# Design review: a nanobody against a bacterial PIN domain-containing protein

The target is a bacterial PIN domain-containing protein, or possibly one domain of it. The binding site spans helices and loops, with leucine, proline and tryptophan side chains alongside several glutamates.

Target sequence: MILLDTHIWIRWLLPTDPLPPTLIEQIEQADAVCISSISCWEATMLEKKQRIALPLPIKDWLEEATQCSNVDVLPITCEISQLSGTLPEHHKDPADRIIIATSIIHDLQLMSLDGYFPDYQELSGRLITR

The binder is a nanobody (VHH) of 119 residues, starting from this sequence: QVQLVESGGGMVQPGGSLRLSCAASGFTVYEYFMSWVRRAPGKGPEWVSYIVAYASKKLYADSVKGRFTISRDNAKNTLYLQMNSLKPEDTALYYCARLEFFAGPNNYWGQGTQVTVSS

Predicted structure:
Amino acid sequence: MILLDTHIWIRWLLPTDPLPPTLIEQIEQADAVCISSISCWEATMLEKKQRIALPLPIKDWLEEATQCSNVDVLPITCEISQLSGTLPEHHKDPADRIIIATSIIHDLQLMSLDGYFPDYQELSGRLITR
Amino acid sequence: QVQLVESGGGMVQPGGSLRLSCAASGFTVYEYFMSWVRRAPGKGPEWVSYIVAYASKKLYADSVKGRFTISRDNAKNTLYLQMNSLKPEDTALYYCARLEFFAGPNNYWGQGTQVTVSS
Repeated sequence: MILLDTHIWIRWLLPTDPLPPTLIEQIEQADAVCISSISCWEATMLEKKQRIALPLPIKDWLEEATQCSNVDVLPITCEISQLSGTLPEHHKDPADRIIIATSIIHDLQLMSLDGYFPDYQELSGRLITR
Repeated sequence: QVQLVESGGGMVQPGGSLRLSCAASGFTVYEYFMSWVRRAPGKGPEWVSYIVAYASKKLYADSVKGRFTISRDNAKNTLYLQMNSLKPEDTALYYCARLEFFAGPNNYWGQGTQVTVSS
């Protein structure tokens, strides 16, 4: 089971900045793929700020990109929120910190190309970058 | 010298089926996001479906979901749209596209193939 960070999920499903084929292959071969519900918020903000263009209204695209794509959406629990607040300050973005905490709490492999994620010891042995 | 040539359009009765083909040259279809877009009389372009580069993932407009299937044949370098349970509102000029960005100017388009659904 693989947790995707927001940019991996978007780059997998939109033509804006395609993923390397080796990462796409790992997503396609995984038994299960998930995202944090915070990624739905991030996609909405990216579309609102015109950083991505969608072929559908955001609500309809999110349905295609999650439920219809067999991507499980994991909720942000109090436990995940608390852990994200205590993580080392390598990364300051709250959304990315929530995604890291989600990976830790659910004991998931996390796919990301973010430059700061490798600095987290908590992600040792669970971070997929290639 | 990117070229996209659509074929397979025609007239069909409601409830019928058609399969559109898009022969691509100058690039490998598997390596790109490939899409079908249609333009009905008096309307602007409407996105129908796309298939993800290097993957099997396919996305559909709600209006065609369950009735249309996008696919590609990598050996023939050809994109397909299987259209079942056709309705009069599916009447349009159907275009094959290689996408760089959904709203951007750098997409490549074919000339289109006409689909007419009427009794």

All structures and binding outcomes here are computed predictions, not measurements. Residues are numbered sequentially along each chain, without an antibody numbering scheme. Each round mutates the baseline, meaning the best design so far, and is judged against it.

## The starting contacts of the three CDRs

Round 1 puts histidine in place of Ser56 and lysine in place of Leu59, both in CDR2, and the binder is predicted to bind far worse. In the baseline, Ser56 hydrogen-bonds to target Glu28 through both backbone and side chain, while Leu59 rests against target Glu64. The variant cannot be placed reliably on the target, so any attraction between the lysine and that glutamate remains speculative. Neither mutation can be blamed alone, and both are dropped.

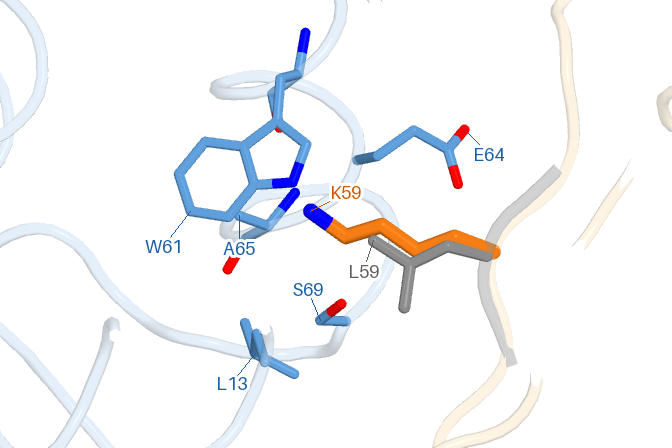
Lysine in place of Leu59, overlaid on the earlier pose near target Trp61 and Glu64, with the old side chain gray, the new one orange and target residues blue. Throughout, dashed lines are the polar contacts of just the one model drawn; the text follows the consensus of the predictions, so the two can differ.

Round 2 examines aspartate in place of Phe101 in CDR3, and the result is a large predicted gain over the baseline. The phenylalanine lies against target Thr16 and Ala53, whereas the aspartate hydrogen-bonds to Thr16. A small polar acceptor probably suits this loop threonine better than a bulky ring does.

Elsewhere, binder Leu59 gains contact with target Trp61, and binder Trp47 loses target Leu56. Binder Lys57 trades its hydrogen bonds to the target's Cys68 backbone and Ser69 side chain for a bond to the Ser69 backbone. Asp101 is carried forward.

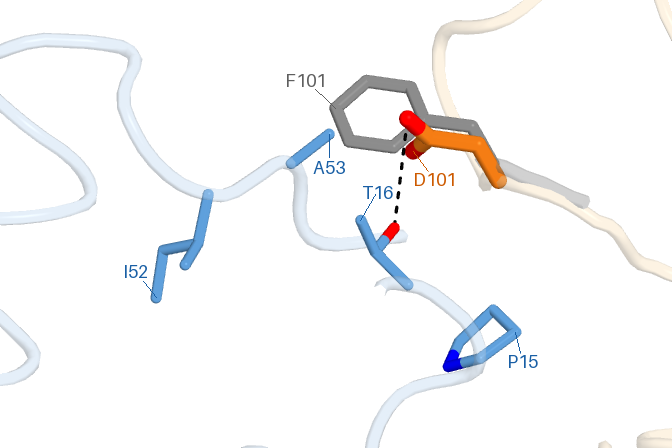
Aspartate in place of Phe101, with target Pro15, Thr16 and Ala53.

In round 3, the binder bearing leucine in place of Phe33 and proline in place of Phe102 is expected to engage the target far less tightly than the baseline. Phe33 in CDR1 covers target Leu13, Leu14 and Pro15, and Phe102 in CDR3 meets target Leu14, Pro15, Ala53 and Pro55. The variant has no dependable bound structure. Removing both rings plausibly strips the cover from a shared hydrophobic patch, though their contributions cannot be separated. The baseline stands.

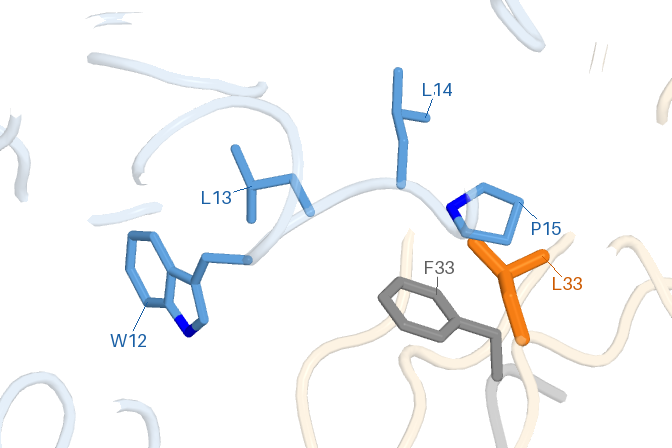
Leucine in place of Phe33, beside target Trp12, Leu13, Leu14 and Pro15.

Round 4 combines isoleucine in place of Phe33 with histidine in place of Ser56, and the computed effect is much weaker binding. The mutations remove the ring over target Leu13 to Pro15 and the hydroxyl that bonds to target Glu28. The binder's position becomes too uncertain to assign new contacts. Either loss could matter, and neither mutation is kept.

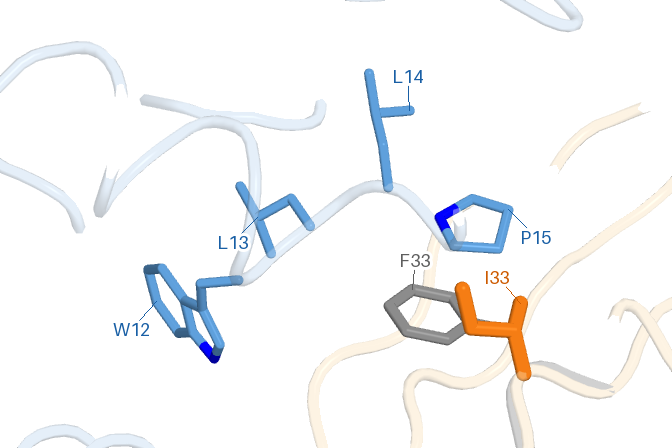
Isoleucine in place of Phe33, overlaid on the earlier pose beside target Trp12 through Pro15.

## The margins of CDR2 and CDR3

Round 5 tries valine in place of the binder's Ala53, and the predicted verdict is an impaired binder. Both side chains only graze target Ile24, so the local contact does not explain the result. Further off, binder Ser56 and Tyr60 lose their backbone hydrogen bonds to target Glu28 and Glu64, respectively. Binder Leu59 also leaves target Trp61, and binder Asp62 approaches the like-charged target Asp60. The branched valine may alter how CDR2 sits, and alanine stays.

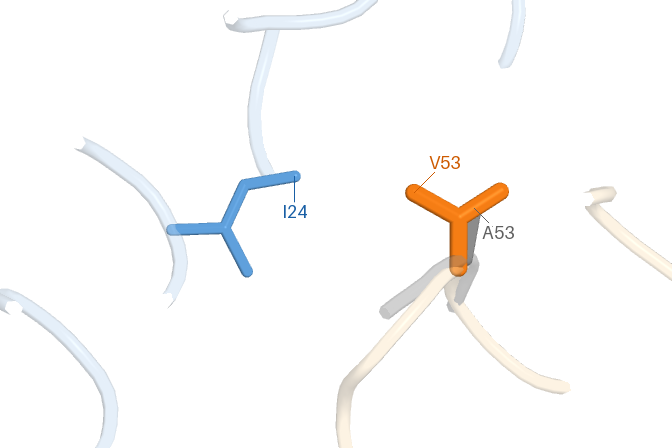
Valine in place of binder Ala53, with target Ile24.

With leucine in place of Glu100 and tryptophan in place of Ala103, the round 6 binder is modelled to bind worse. Position 100 only brushes target Pro15 and Thr16, before and after. Ala103 hardly reaches target Ala53, while the tryptophan lies against target Pro55 and hydrogen-bonds to the backbone of target Leu54.

However, binder Asp101 loses its bond to target Thr16, and binder Phe102 and Leu59 lose target Ala53 and Trp61, respectively. The new contacts seem to cost more than they bring, and the pair is set aside.

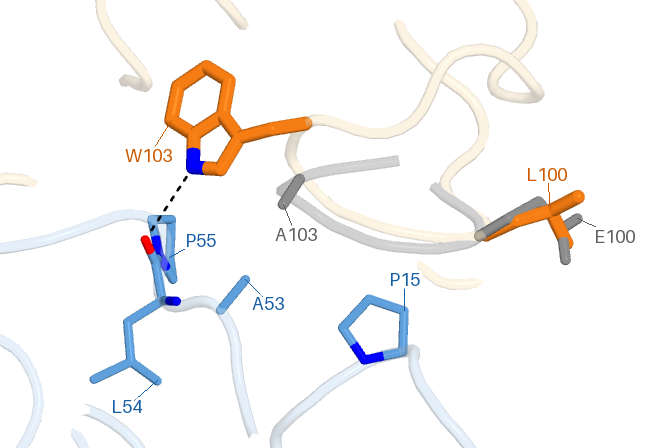
Tryptophan in place of Ala103 and leucine in place of Glu100, with target Pro15, Ala53, Leu54 and Pro55.

## CDR1 and the target stretch around Leu13

Round 7 tests tyrosine in place of Phe33 with tryptophan in place of Lys57, giving a predicted loss relative to the baseline. The tyrosine hydrogen-bonds to the backbone of target Arg11 and Trp12, keeps Leu14 and Pro15, and adds Pro18, but gives up Leu13. The tryptophan keeps the lysine's contacts with target Trp12, Leu13 and Ser69, bonding to the serine's side chain instead of its backbone.

In the framework, binder Tyr60 loses its backbone bond to target Glu64, binder Lys65 loses a salt bridge to target Glu63, and binder Asp62 nears target Asp60 and Glu64. These changes may outweigh the added hydrogen bonds, but either mutation could be responsible. Neither is retained.

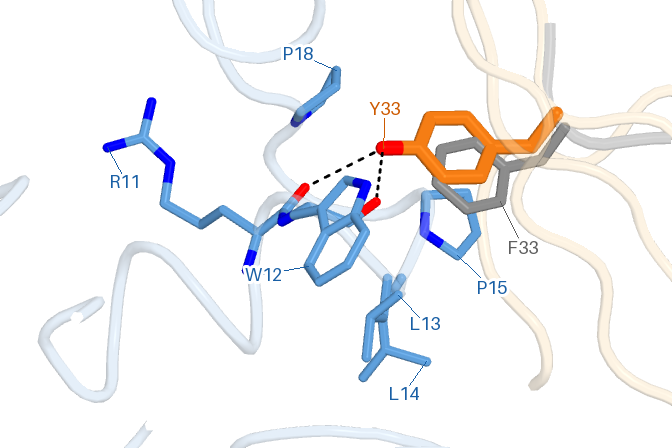
Tyrosine in place of Phe33, with target Arg11 through Pro15 and Pro18.

In round 8, the binder carrying histidine in place of Phe33 and aspartate in place of Leu99 is predicted to hold the target far less tightly. Both original residues touch target Pro15, with Phe33 also covering Leu13 and Leu14. No trustworthy arrangement emerges for the variant. Polar side chains are presumably poor partners for this nonpolar patch, since burying them sacrifices their bonds to water. The baseline is unchanged.

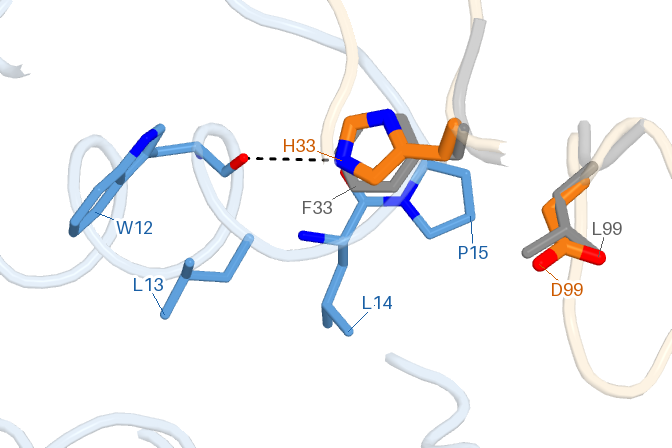
Histidine in place of Phe33 and aspartate in place of Leu99, near target Leu13, Leu14 and Pro15.

Round 9 takes isoleucine in place of Phe33 by itself, and the expected effect is far weaker binding. The ring's contacts with target Leu13 to Pro15 give way to an unresolved interface. This mutation is therefore enough for a loss like that of round 4, which leaves the role of His56 open. Isoleucine is hydrophobic too, so the ring's flat shape and reach appear to matter. Phe33 stays.

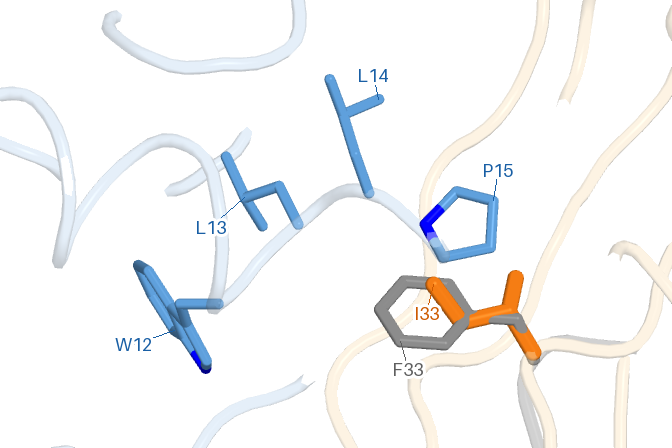
Isoleucine in place of Phe33, with target Trp12, Leu13, Leu14 and Pro15.

## CDR2 beside target Glu28

For round 10, glycine in place of Ala55, the computed verdict is an improved binder. Alanine presses against target Glu28, while glycine only skims Ile24 and Glu28, and binder Val52 loses contact with target Trp12. The contacts alone do not explain a gain. Glycine may relieve crowding or permit a backbone turn that is awkward for other residues. Gly55 joins Asp101 in the baseline.

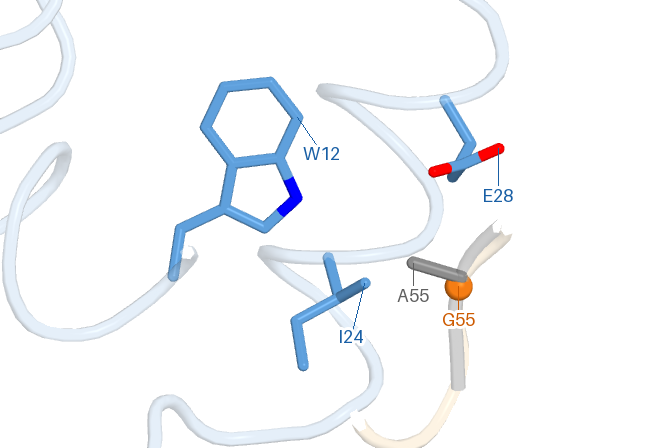
Glycine in place of Ala55, with target Trp12, Ile24 and Glu28.

Round 11 puts lysine in place of Gly55, and the binder is predicted to bind far worse. Where glycine makes little contact, lysine reaches target Trp12. Neighbouring Ser56, though, loses its backbone and side-chain hydrogen bonds to target Glu28, and binder Asp62 comes close to target Asp60. The lysine forms no salt bridge with Glu28 and probably displaces the loop, so glycine is kept.

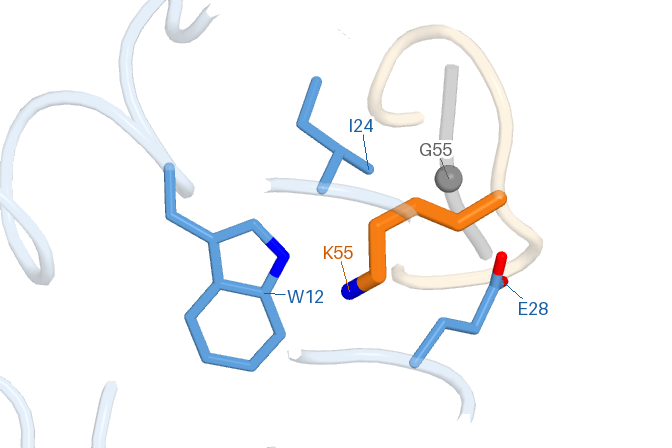
Lysine in place of Gly55, with target Trp12, Ile24 and Glu28.

Round 12 examines tyrosine in place of Ser56, and the modelled result is a loss against the baseline. The backbone hydrogen bond to target Glu28 survives but the side-chain bond does not, while binder Tyr50 gains contact with target Leu13. Tyrosine's hydroxyl sits much further from the backbone than serine's, which likely puts it out of position for the carboxylate. Ser56 remains.

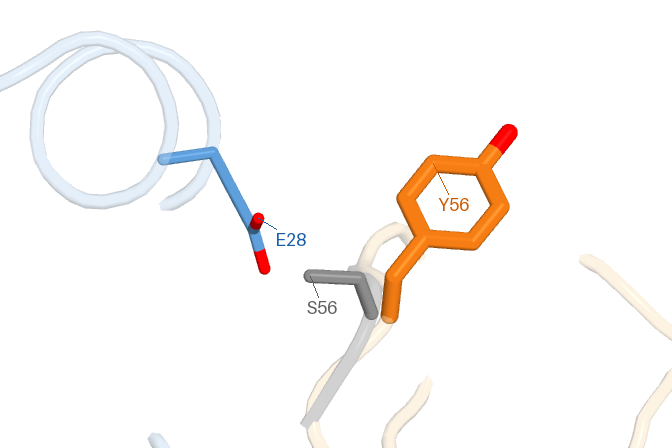
Tyrosine in place of Ser56, with target Glu28.

In round 13, the binder bearing arginine in place of Gly55 is expected to engage far less tightly than the baseline. Arginine replaces glycine's glancing contact by lying along target Ile24, Glu25 and Glu28, yet it makes no salt bridge. Binder Ser56 again loses its hydrogen bonds to Glu28, and binder Lys57 loses target Leu13. As with lysine, the bulk seems to outweigh any benefit of opposite charge, and the mutation is dropped.

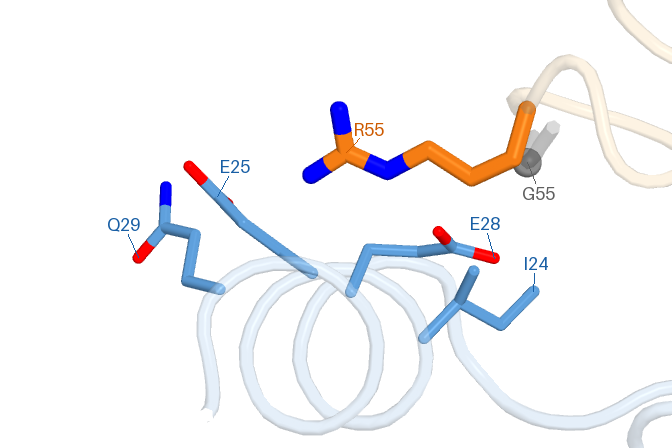
Arginine in place of Gly55, with target Ile24, Glu25, Glu28 and Gln29.

## The hydrophobic surface from target Trp12 to Pro15

Round 14 pairs proline in place of Phe33 with leucine in place of Phe102, and the predicted effect is much weaker binding. In the baseline these rings share target Leu14 and Pro15, with Phe102 extending to target Ala53 and Pro55. The variant yields no credible binding geometry. Other replacements at position 33 also fare badly, so this says little about Leu102 on its own. Both phenylalanines stay.

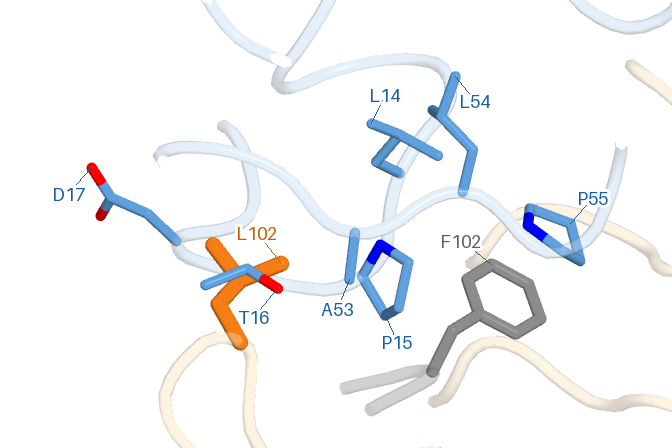
Leucine in place of Phe102, overlaid on the earlier pose near target Leu14, Pro15, Ala53 and Pro55.

Round 15 tries arginine in place of Phe33, and the computed verdict is a severely impaired binder. The ring over target Leu13, Leu14 and Pro15 is gone, and the complex is too uncertain to show what arginine does instead. A flexible, charged side chain is probably a poor match for that surface. The baseline holds.

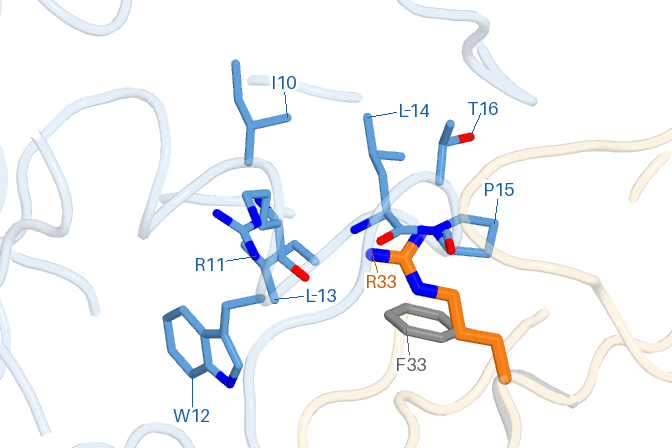
Arginine in place of Phe33, overlaid on the earlier pose beside target Ile10 through Thr16.

With isoleucine in place of Val52 and isoleucine in place of Lys57, both in CDR2, the round 16 binder is predicted to bind better. Val52 touches target Leu13, and the larger Ile52 also reaches Trp12. Ile57 keeps the contacts with target Trp12, Leu13 and Ser69 but gives up the lysine's hydrogen bond to the Ser69 backbone. Fuller nonpolar cover plausibly repays that loss, although neither mutation can be credited alone. Both are carried forward.

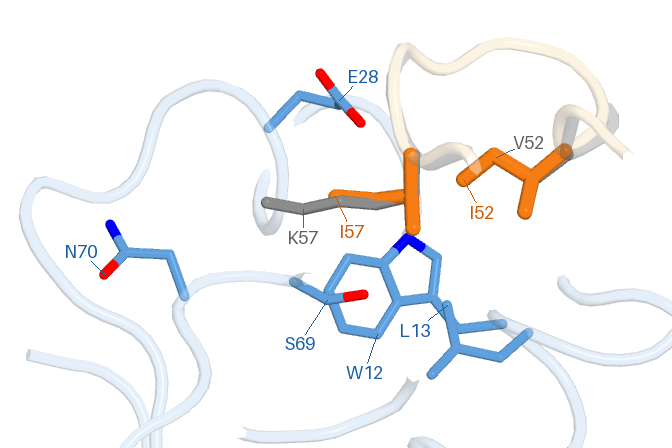
Isoleucine in place of both Val52 and Lys57, with target Trp12, Leu13 and Ser69.

## The interface as a whole

The best design overall comes from round 16 and is predicted to bind far better than the start. It differs from the start by Ile52, Gly55, Ile57 and Asp101.

Final sequence: QVQLVESGGGMVQPGGSLRLSCAASGFTVYEYFMSWVRRAPGKGPEWVSYIIAYGSIKLYADSVKGRFTISRDNAKNTLYLQMNSLKPEDTALYYCARLEDFAGPNNYWGQGTQVTVSS

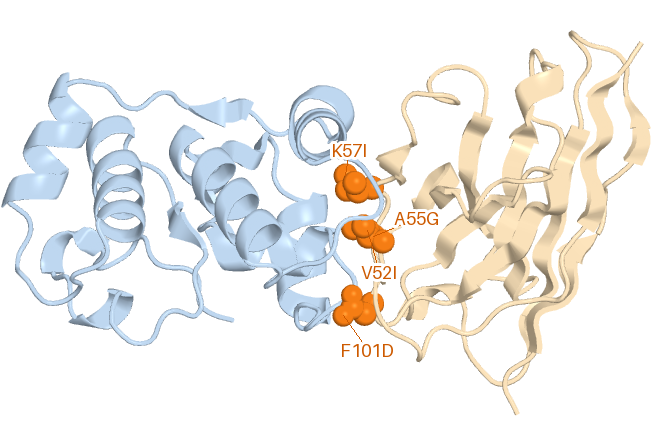
The whole final complex, with the target pale blue, the binder pale orange and the side chains that differ from the start as orange spheres.

The predictions favor a binder that covers target Trp12 to Pro15 with nonpolar side chains. Binder Phe33 has the firmest support: isoleucine or arginine alone brings a large loss, and every paired mutation that replaces it also loses. Ile52 and Ile57 are favored as a pair over target Trp12 and Leu13. Binder Leu99 and Phe102 complete the cover around target Pro15, though neither is tested alone.

Around that patch, the predictions favor small residues: binder Asp101 bonding to target Thr16, binder Ser56 bonding to target Glu28, glycine at position 55 and alanine at position 53. The confidently modelled final interface also sets binder Trp47 and Tyr50 against target Pro55, with Tyr50 hydrogen-bonding to target Trp61 and the Leu13 backbone. Binder Leu59, Tyr60 and Lys65 engage the target helix that carries Trp61, Glu63 and Glu64.

The predictions argue against replacing the ring at binder position 33, placing long basic side chains at 55 or putting a bulky residue at 56. They also disfavor variants that bring binder Asp62 toward the target's acidic residues, or that add contacts at the expense of the hydrogen bonds to target Thr16, Glu28 and Glu64.